The starting design is an antibody Fv set against an SRPBCC family protein from an unclassified Pseudomonas. All structures and changes in binding described here come from computation, not from experiment.

Target sequence, possibly a single domain: MLEQSVAEIYIEAPINAVYDYATQPEHWPQWHPTSLRADVGDGGTPASDVQFVEVVDLMGVELTLNHRVVLDERPLAFATQFTSSKGQGSVRYDLHHQGTGTLFKRTLTYELNEPLPKLNVRMRDISAQAMANLQRRVEALRGA

Starting design: VH: QVQLVQSGAEVKKPGSSVKVSCKASGGSFVNHIYSWVRQAPGQGLEWMGSIFTFLNFANYAQKFQGRVTITADESTSTAYMELSSLRSEDTAVYYCARKGKVDGDHWGQGTLVTVSS VL: DIQMTQSPSSVSASVGDRVTITCRASQGIDDDLNWYQQKPGKAPKLLIYAASYRASGVPSRFSGSGSGTDFTLTISSLQPEDFATYYCQQTDGPKTFGQGTKVEIK

Here is the predicted structure of the unmutated complex.
């Protein structure tokens, strides 16, 4: 069964600053609570068709996510597709100007090989915490 | 620098309980996963469980289910592991570890718990 | 639970030697495997994650390979600081470690 988690947050920072911070996978452990490590090789924001590895902790299982970038339209949109031993999915960022800041939207779409009870509720809580962390991190960098 | 400092060594009698603390300094406590791993003298490593502080949710190894409780206190940046109904084979060094973010995994110094009559 | 079997249980080796340690899982775990190094009286240290990626600060003489059920840690040229016990750990299910491989000076 295909599941989806959509989260949105306003960030008081310029759209390019939000995009450039959020789309560098080696930053993901800094704001996404279940992201442990990512290796993009050269670092920075990967371009379309670049593949990279992220390790996440999904409720006690450390999964290797093999990502491929499928969209890199700076500063408005970024997306990857990923596979792992337990399922596959995609993550998509959509950004647009709002007032003096940025509205940031993250859409996670995933399908597990074996369904896990209550994962959709937990994933919603994880996504909400990730959005709050991203907001704080980007705004702190701009304030400095 | 993130540092994990554990409570001191303890000597316990069979049938009692022990609660080991792991205080974190540096960084945000709530955004991390803390694991407990033990090692009996001369033996290998054994994962006991982990707490996802951002969810207030703990996951336990089947072997310890029912005897172990892992908790966290955000106000003091401290994770706890409590093991009940102690037996002599529970004598071990107990480690806490914070799973890696930017600068890799962090481990506490270990806490020796000795269970003897 | 997924059982992890390491071999050998110990290795006697000299500085400069190539050391190979293997780890076998009781079922397929894809590349969800870590390698740890532990020195006496110290906490374990992560060397390799996702079967083949070196953790930050780990020397290039350490390499990991394998997927599925068979995994290898290789130390290409043993150094004095590498005498330690090495553990594999699977993360595909509830975490379990191999029994360890002690690398000793010859």
């Amino acid at each position: 069964m295909l599941e989806q988690s959509v989260a949105e947050i306003y960030i008081e920072a310029p759209i390019n600053a939000v995009y450039d911070y959020a789309t560098q996978p080696e930053h993901w452990p800094q704001w996404h609570p279940t992201s442990l490590r990512a290796d993009v090789g050269d670092g920075g924001t990967p371009a379309s068709d670049v593949q990279f590895v992220e390790v996440v902790d999904l409720m006690g299982v450390e999964l290797t996510l093999n990502h491929r970038v499928v969209l890199d339209e700076r500063p408005l949109a970024f997306a990857t597709q990923f596979t792992s031993s337990k399922g596959q999915g995609s993550v998509r960022y959509d950004l647009h100007h709002q007032g003096t800041g940025t509205l940031f939207k993250r859409t996670l779409t995933y399908e597990l090989n074996e369904p896990l009870p209550k994962l959709n509720v937990r994933m919603r809580d994880i996504s909400a915490q990730a959005m709050a962390n991203l907001q704080r991190r980007v705004e702190a960098l701009r304030g400095a | 620098q993130v540092q994990l400092v554990q409570s001191g060594a303890e000597v316990k009698k069979p049938g009692s309980s022990v609660k080991v603390s792991c205080k974190a300094s540096g960084g945000s406590f709530v955004n991390h996963i803390y694991s407990w791993v033990r090692q009996a003298p001369g033996q290998g490593l054994e994962w006991m469980g982990s707490i996802f502080t951002f969810l207030n949710f703990a996951n336990y190894a089947q072997k310890f289910q029912g005897r172990v409780t892992i908790t966290a206190d955000e106000s003091t940046s401290t994770a706890y592991m409590e093991l009940s109904s102690l037996r002599s084979e529970d004598t071990a060094v107990y480690y806490c570890a914070r799973k890696g973010k930017v600068d890799g995994d962090h481990w506490g110094q270990g806490t020796l718990v000795t269970v003897s009559s | 639970d997924i059982q992890m079997t390491q071999s050998p249980s110990s290795v006697s080796a000299s500085v400069g030697d190539r050391v190979t340690i293997t780890c076998r899982a009781s079922q397929g775990i894809d590349d969800d495997l870590n390698w740890y190094q532990q020195k006496p009286g110290k906490a374990p240290k992560l060397l390799i994650y996702a079967a083949s990626y070196r953790a930050s600060g780990v020397p290039s003489r350490f390499s990991g390979s394998g997927s599925g059920t068979d995994f290898t840690l290789t130390i290409s040229s043993l150094q004095p600081e590498d005498f330690a016990t090495y553990y594999c750990q699977q993360t595909d299910g509830p975490k379990t470690f191999g029994q360890g491989t002690k690398v000793e000076i010859k």

Binder residues carry the prefix H: (heavy chain) or L: (light chain), and target residues have none. Numbering is sequential along each chain and follows no antibody scheme.

The hydrophobic side chains of CDR-H2 gather around the target's M59 loop and the helix bearing R122 and I126. CDR-H3 reaches the stretch from P29 to R37. The light chain lies across the target's strands, hydrogen bonding to E62 and T64 and to the loop at S85 and K86. Each variant is compared with its parent, the best design up to that point.

## Variant 1: methionine in CDR-H2

Q: What does H:N59→M do?

A: It is predicted to destabilize the complex. The asparagine hydrogen bonds to the backbone of the target's M59, whereas methionine only grazes that residue. Its side chain has no hydrogen bond donor, which probably explains the loss. The parent stays.

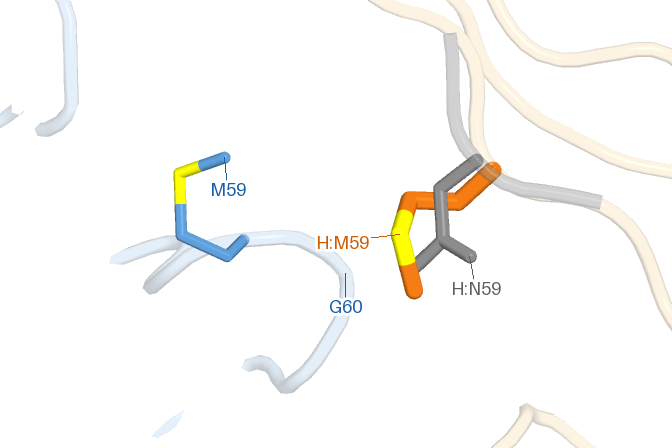
H:N59→M beside target M59 and G60, with the old side chain in gray, the new one in orange and target residues in blue. Here and below, any dashes link polar atoms that lie close in one sampled model; the text follows the consensus of the predictions, so the two can differ.

## Variant 2: substitutions in both chains

Q: How does H:N31→S/L:D32→N/L:Y53→R fare?

A: It is expected to be a much weaker binder and is dropped. In the parent, H:N31 hydrogen bonds to N133, L:D32 hydrogen bonds to T64 and S85, and L:Y53 rests against D39 and V53. The variant cannot be placed reliably on the target, so its contacts are unknown and no one substitution can be blamed.

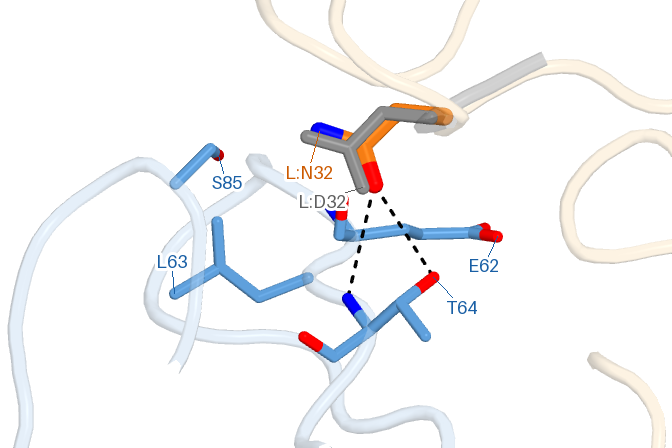
L:D32→N with target E62, L63, T64 and S85.

## Variant 3: alanine in CDR-L3

Q: What happens with L:T91→A?

A: The predicted effect is negative. Alanine keeps the main-chain hydrogen bond to E62 and still lies against it, but the threonine's additional bond to the E62 backbone disappears. The hydroxyl therefore seems to help hold this strand, and threonine is retained.

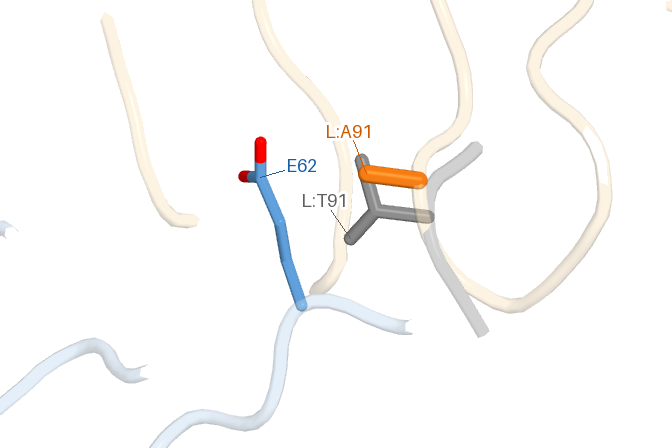
L:T91→A next to target E62.

## Variant 4: a framework position

Q: What follows from L:Y49→T, just before CDR-L2?

A: This substitution is predicted to destabilize the complex severely, and it is discarded. The tyrosine lies against R37 and V55, and with threonine no trustworthy bound arrangement emerges. A broad ring can cover both an arginine and a valine, while a short, branched side chain probably cannot reach them. Framework residues can be part of the binding surface too.

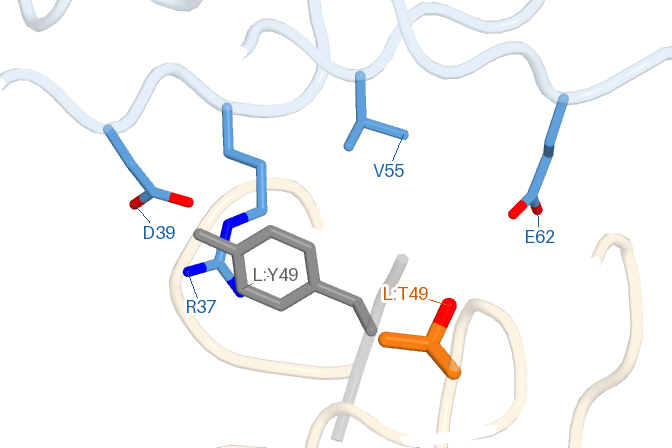
L:Y49→T with target R37, D39, V55 and E62.

## Variant 5: acid to amide in CDR-L1

Q: Does L:D31→N make a difference?

A: The predicted effect is neutral. Both residues sit against T64 and hydrogen bond to it, which suggests that this contact does not need a negative charge. The parent is unchanged.

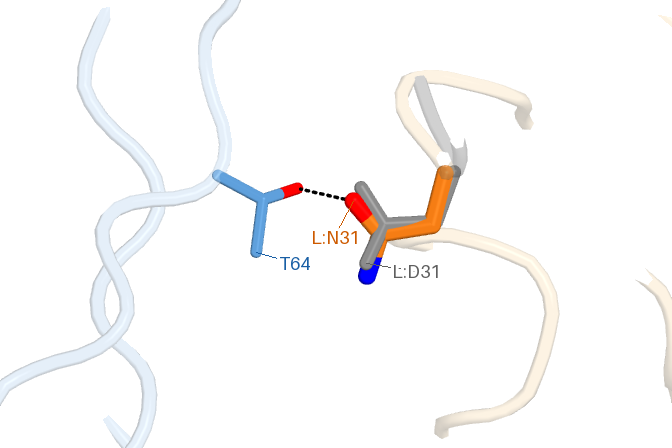
L:D31→N beside target T64.

## Variant 6: glycine in CDR-L1

Q: What is the effect of L:D30→G?

A: The variant is expected to be a stronger binder and becomes the parent. The aspartate leans on S85 without a hydrogen bond, and glycine hardly reaches it. Nearby, L:D32 gains contact with L63, while H:F52 loses G60 and H:F54 loses T34. These shifts do not clearly explain the gain. Removing an unpaired charge or freeing the loop backbone may help.

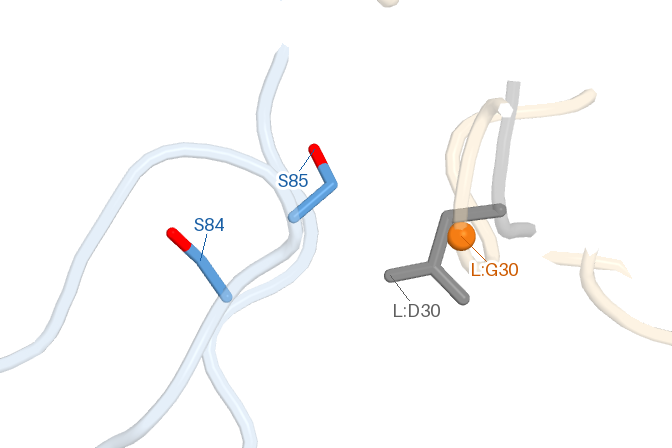
L:D30→G near target S84 and S85.

## Variant 7: three smaller side chains

Q: How does H:F52→A/H:N59→S/L:Y53→G compare with the parent?

A: Its predicted effect is negative, so none of it carries forward. H:F52 covers D57 and M59, and L:Y53 covers D39 and V53, but neither replacement keeps a consistent hold on the target. Serine at H:59 only brushes M59 and G60, giving up the backbone hydrogen bond. Lost aromatic surface and the lost bond are both plausible causes, and this variant cannot separate them.

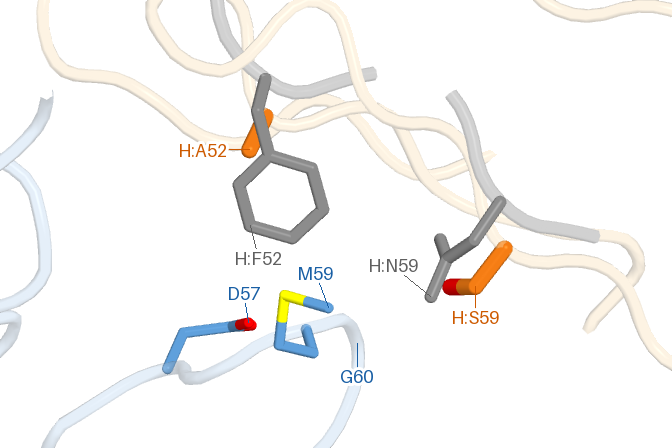
H:F52→A/H:N59→S with target D57, M59 and G60.

## Variant 8: changes across three loops

Q: What about H:F57→L/H:D105→N/L:T91→L?

A: This combination is expected to be a far weaker binder and is set aside. It alters the ring that meets M59 and R122, the acid that pairs with R37, and the threonine that bonds to E62. No dependable model of the complex results. Losing the L:T91 hydroxyl may contribute, as with alanine, but its share is unknown.

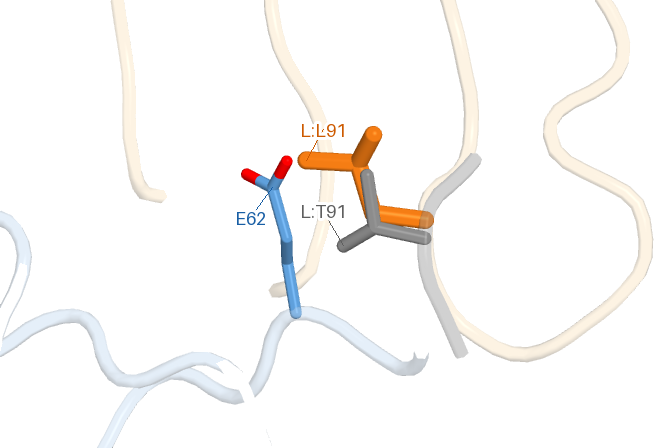
L:T91→L next to target E62.

## Variant 9: asparagine in CDR-H3

Q: What does H:V102→N bring?

A: It is predicted to stabilize the complex, giving a new parent. Valine simply rests against Q30. Asparagine lies against P29, hydrogen bonds to the backbones of E26 and A38, and pairs its main chain with that of L36. An amide can both donate and accept hydrogen bonds, so it probably suits this exposed backbone better than a hydrocarbon does.

Elsewhere, H:F52 and H:F54 recover their contacts with G60 and T34, while H:K99 now sits close to the similarly charged R37.

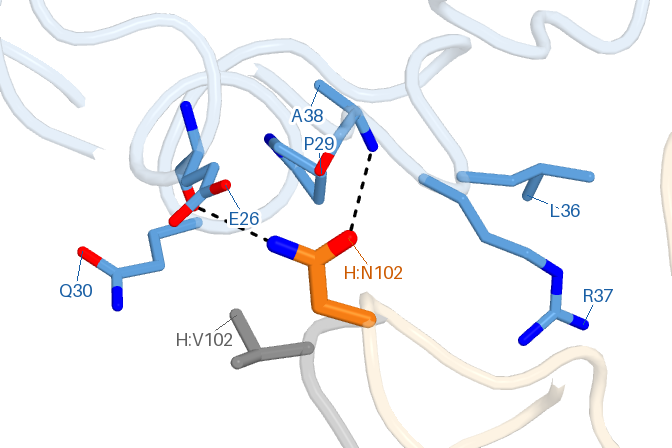
H:V102→N among target E26, P29, Q30, L36, R37 and A38.

## Variant 10: lysine to arginine in CDR-H3

Q: How does H:K101→R perform?

A: It is expected to bind about as well as the parent and is not adopted. Both side chains touch P29 and hydrogen bond to the backbones of H32, P33 and S35. Arginine trades contact with L36 for P33 and adds a bond from its main chain to Q30. H:F29 gains contact with R137, but L:K95 loses its salt bridge to D57. Either long, positive side chain seems able to serve this loop's carbonyls.

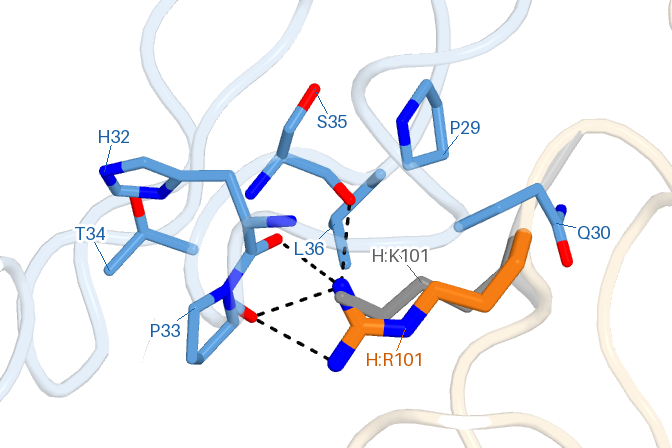
H:K101→R along the target stretch from P29 to L36.

## Variant 11: CDR-H3 and CDR-L1 together

Q: What comes of H:K99→P/H:K101→R/L:D31→E?

A: The predicted effect is positive, and all three substitutions enter the parent. Proline keeps the lysine's contact with L36, shedding both its salt bridge to E62 and its uncomfortable proximity to R37. H:R101 retains the bonds to H32, P33 and S35 and adds others to P29 and Q30. L:E31 stays against T64 but now hydrogen bonds to N66 instead.

The gain comes despite the further loss of salt bridges from H:D105 to R37 and from L:K95 to D57. Relieved repulsion or a stiffer CDR-H3 could be responsible. However, only the arginine has been tried alone, with a neutral result, so the credit belongs to the set.

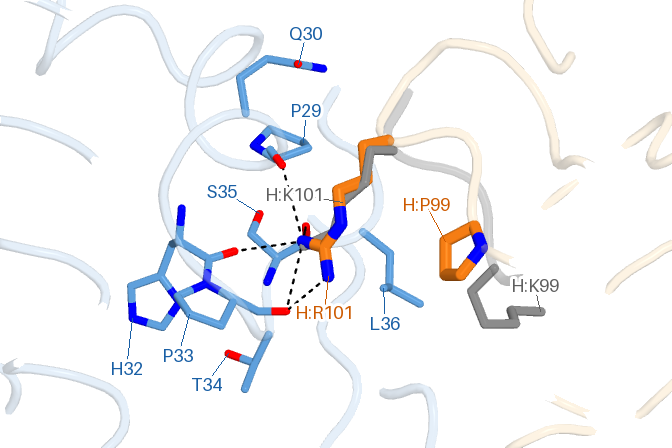
H:K99→P/H:K101→R with target P29, Q30, H32, P33, S35 and L36.

## Variant 12: isoleucine in CDR-H1

Q: What is the outcome of H:F29→I?

A: Predicted binding is essentially unchanged. Phenylalanine lies against Q30, W31 and P33, whereas isoleucine meets R137. H:N102 picks up contact with R37, and H:R101 loses its bond to the P29 backbone. The ring appears dispensable, though the parent keeps it.

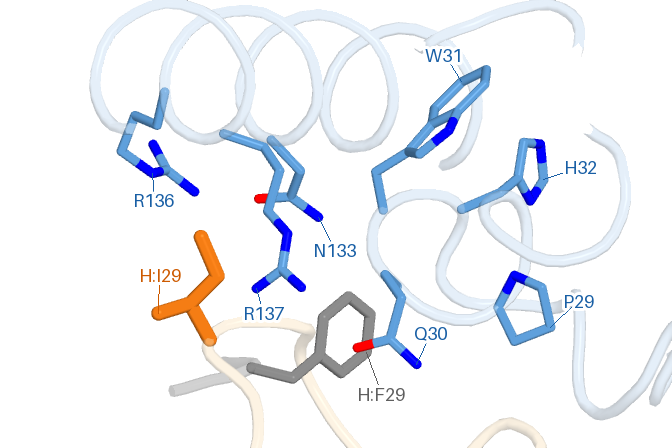
H:F29→I with target Q30, W31, N133, R136 and R137.

## Variant 13: an isomer swap in CDR-L1

Q: Does L:I29→L change anything?

A: It is predicted neither to stabilize nor to destabilize the complex appreciably. Both residues make only glancing contact with S85, so the target probably has little means of telling them apart. Isoleucine remains.

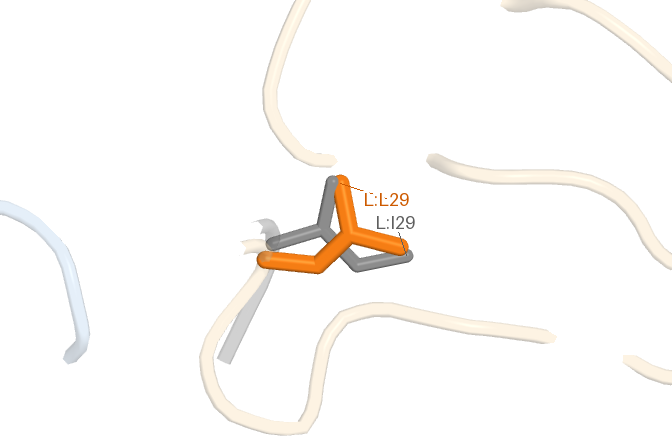
L:I29→L, with no target residue near enough to be shown.

## Variant 14: acid to hydrocarbon in CDR-L1

Q: How does L:E31→L turn out?

A: The predicted effect is negligible, and glutamate stays. Leucine preserves the contact with T64 but cannot hydrogen bond to N66. Farther away, H:N31 gains contact with Q129, H:F54 loses its T34 contact and its bond to Q129, and L:K95 loses its bond to G60. Together with variant 5, this suggests that L:31 tolerates varied side chains so long as they lie against T64.

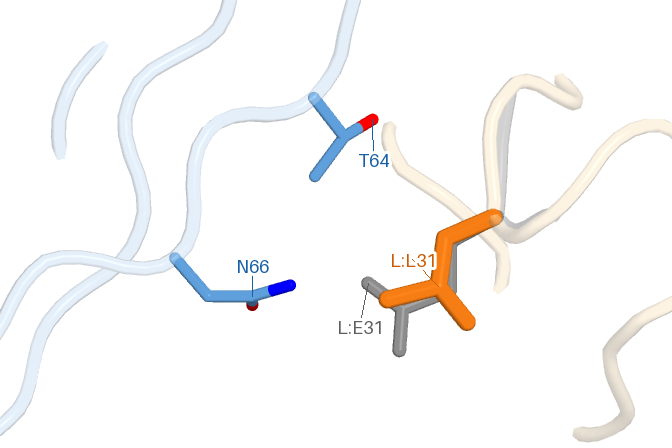
L:E31→L beside target T64 and N66.

## Variant 15: leucine in CDR-H2

Q: What happens with H:F54→L?

A: The variant is expected to be a comparable binder, so the parent stands. Leucine still meets P33 and I126, loses T34, and touches Q129 without the earlier main-chain hydrogen bond. H:F52 shifts from D57 and G60 toward P33, T34 and I126, and H:N59 loses its bond to M59. The neighbouring ring may be compensating for the smaller side chain.

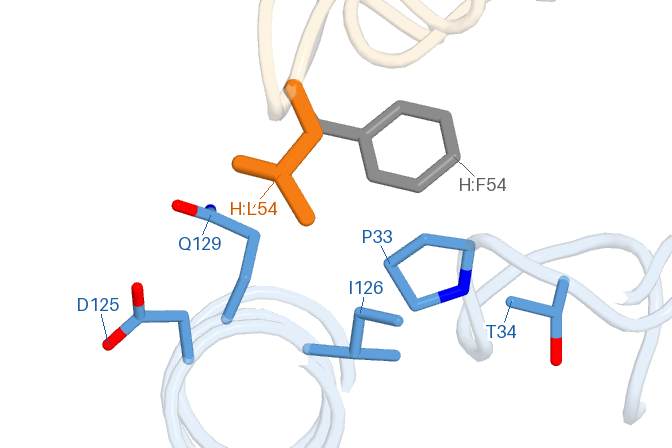
H:F54→L with target P33, T34, D125, I126 and Q129.

## Variant 16: two aromatics and an amide

Q: What is the effect of H:L55→Y/H:N102→F/L:E31→N?

A: It is predicted to destabilize the complex greatly and is not kept. Tyrosine at H:55 touches I126 and bonds to its backbone, but gives up the leucine's contacts with M59 and R122. Phenylalanine at H:102 merely skims E26 and Q30, abandoning the bonds to E26, L36 and A38. L:N31 keeps T64 but loses N66. H:F52 also slips off M59 and G60 toward P33, and H:F54 trades T34 for closer contact with Q129.

Given the earlier tolerance at L:31, the heavy-chain substitutions are the likelier causes, though neither is isolated here.

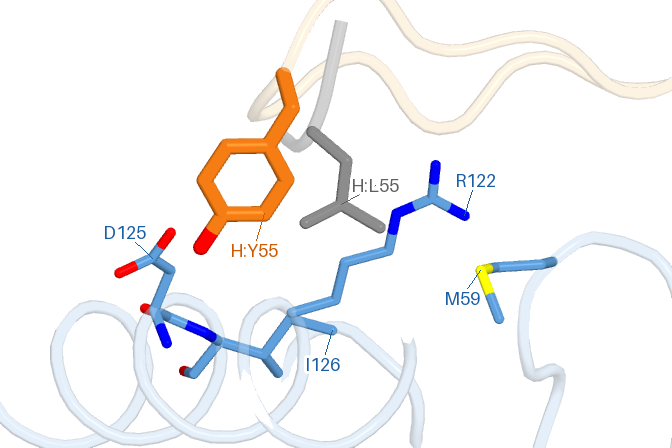
H:L55→Y with target M59, R122, D125 and I126.

## The resulting design

The best design overall is variant 11, which carries H:K99→P/H:K101→R/H:V102→N/L:D30→G/L:D31→E. It is expected to be a much stronger binder than the starting design, and its interface is modelled with confidence.

Final design: VH: QVQLVQSGAEVKKPGSSVKVSCKASGGSFVNHIYSWVRQAPGQGLEWMGSIFTFLNFANYAQKFQGRVTITADESTSTAYMELSSLRSEDTAVYYCARPGRNDGDHWGQGTLVTVSS VL: DIQMTQSPSSVSASVGDRVTITCRASQGIGEDLNWYQQKPGKAPKLLIYAASYRASGVPSRFSGSGSGTDFTLTISSLQPEDFATYYCQQTDGPKTFGQGTKVEIK

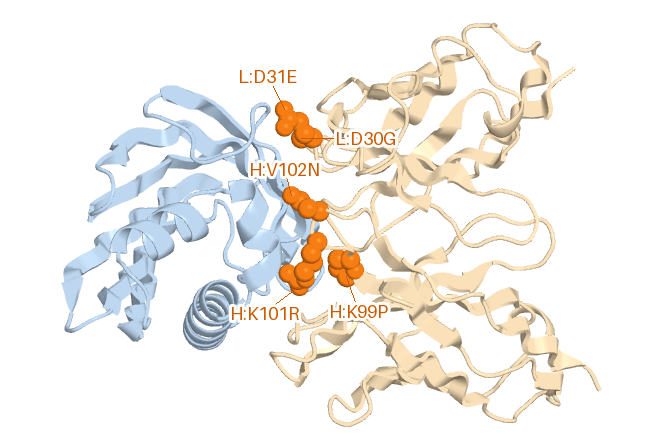
The whole final complex, with the target in pale blue, the binder in pale orange and side chains that differ from the start as orange spheres.

## What this target wants

The predictions favor polar side chains that meet the target's exposed backbone: asparagine at H:102 for E26 and A38, arginine or lysine at H:101 for the H32 to S35 loop, and threonine at L:91 for E62. Asparagine is also preferred at H:59, although its bond to M59 can lapse without a clear cost. L:D32 and L:D92 hold T64, S85 and K86 in the model, but neither was tested alone.

They also favor an aromatic ring at L:49, over R37 and V55, and a hydrophobic CDR-H2 around M59 and I126. Leucine serves as well as phenylalanine at H:54. The evidence for keeping H:F52, H:L55, H:F57 and L:Y53 comes only from combined substitutions. Glycine is preferred to aspartate at L:30, proline at H:99 is supported as part of a set, and H:29, L:29 and L:31 allow some latitude.

The changes to avoid, on these predictions, are shrinking L:Y49, stripping several aromatics at once, and putting nonpolar side chains at H:59, H:102 or L:91. Preserving every salt bridge appears to matter less than satisfying the target's backbone.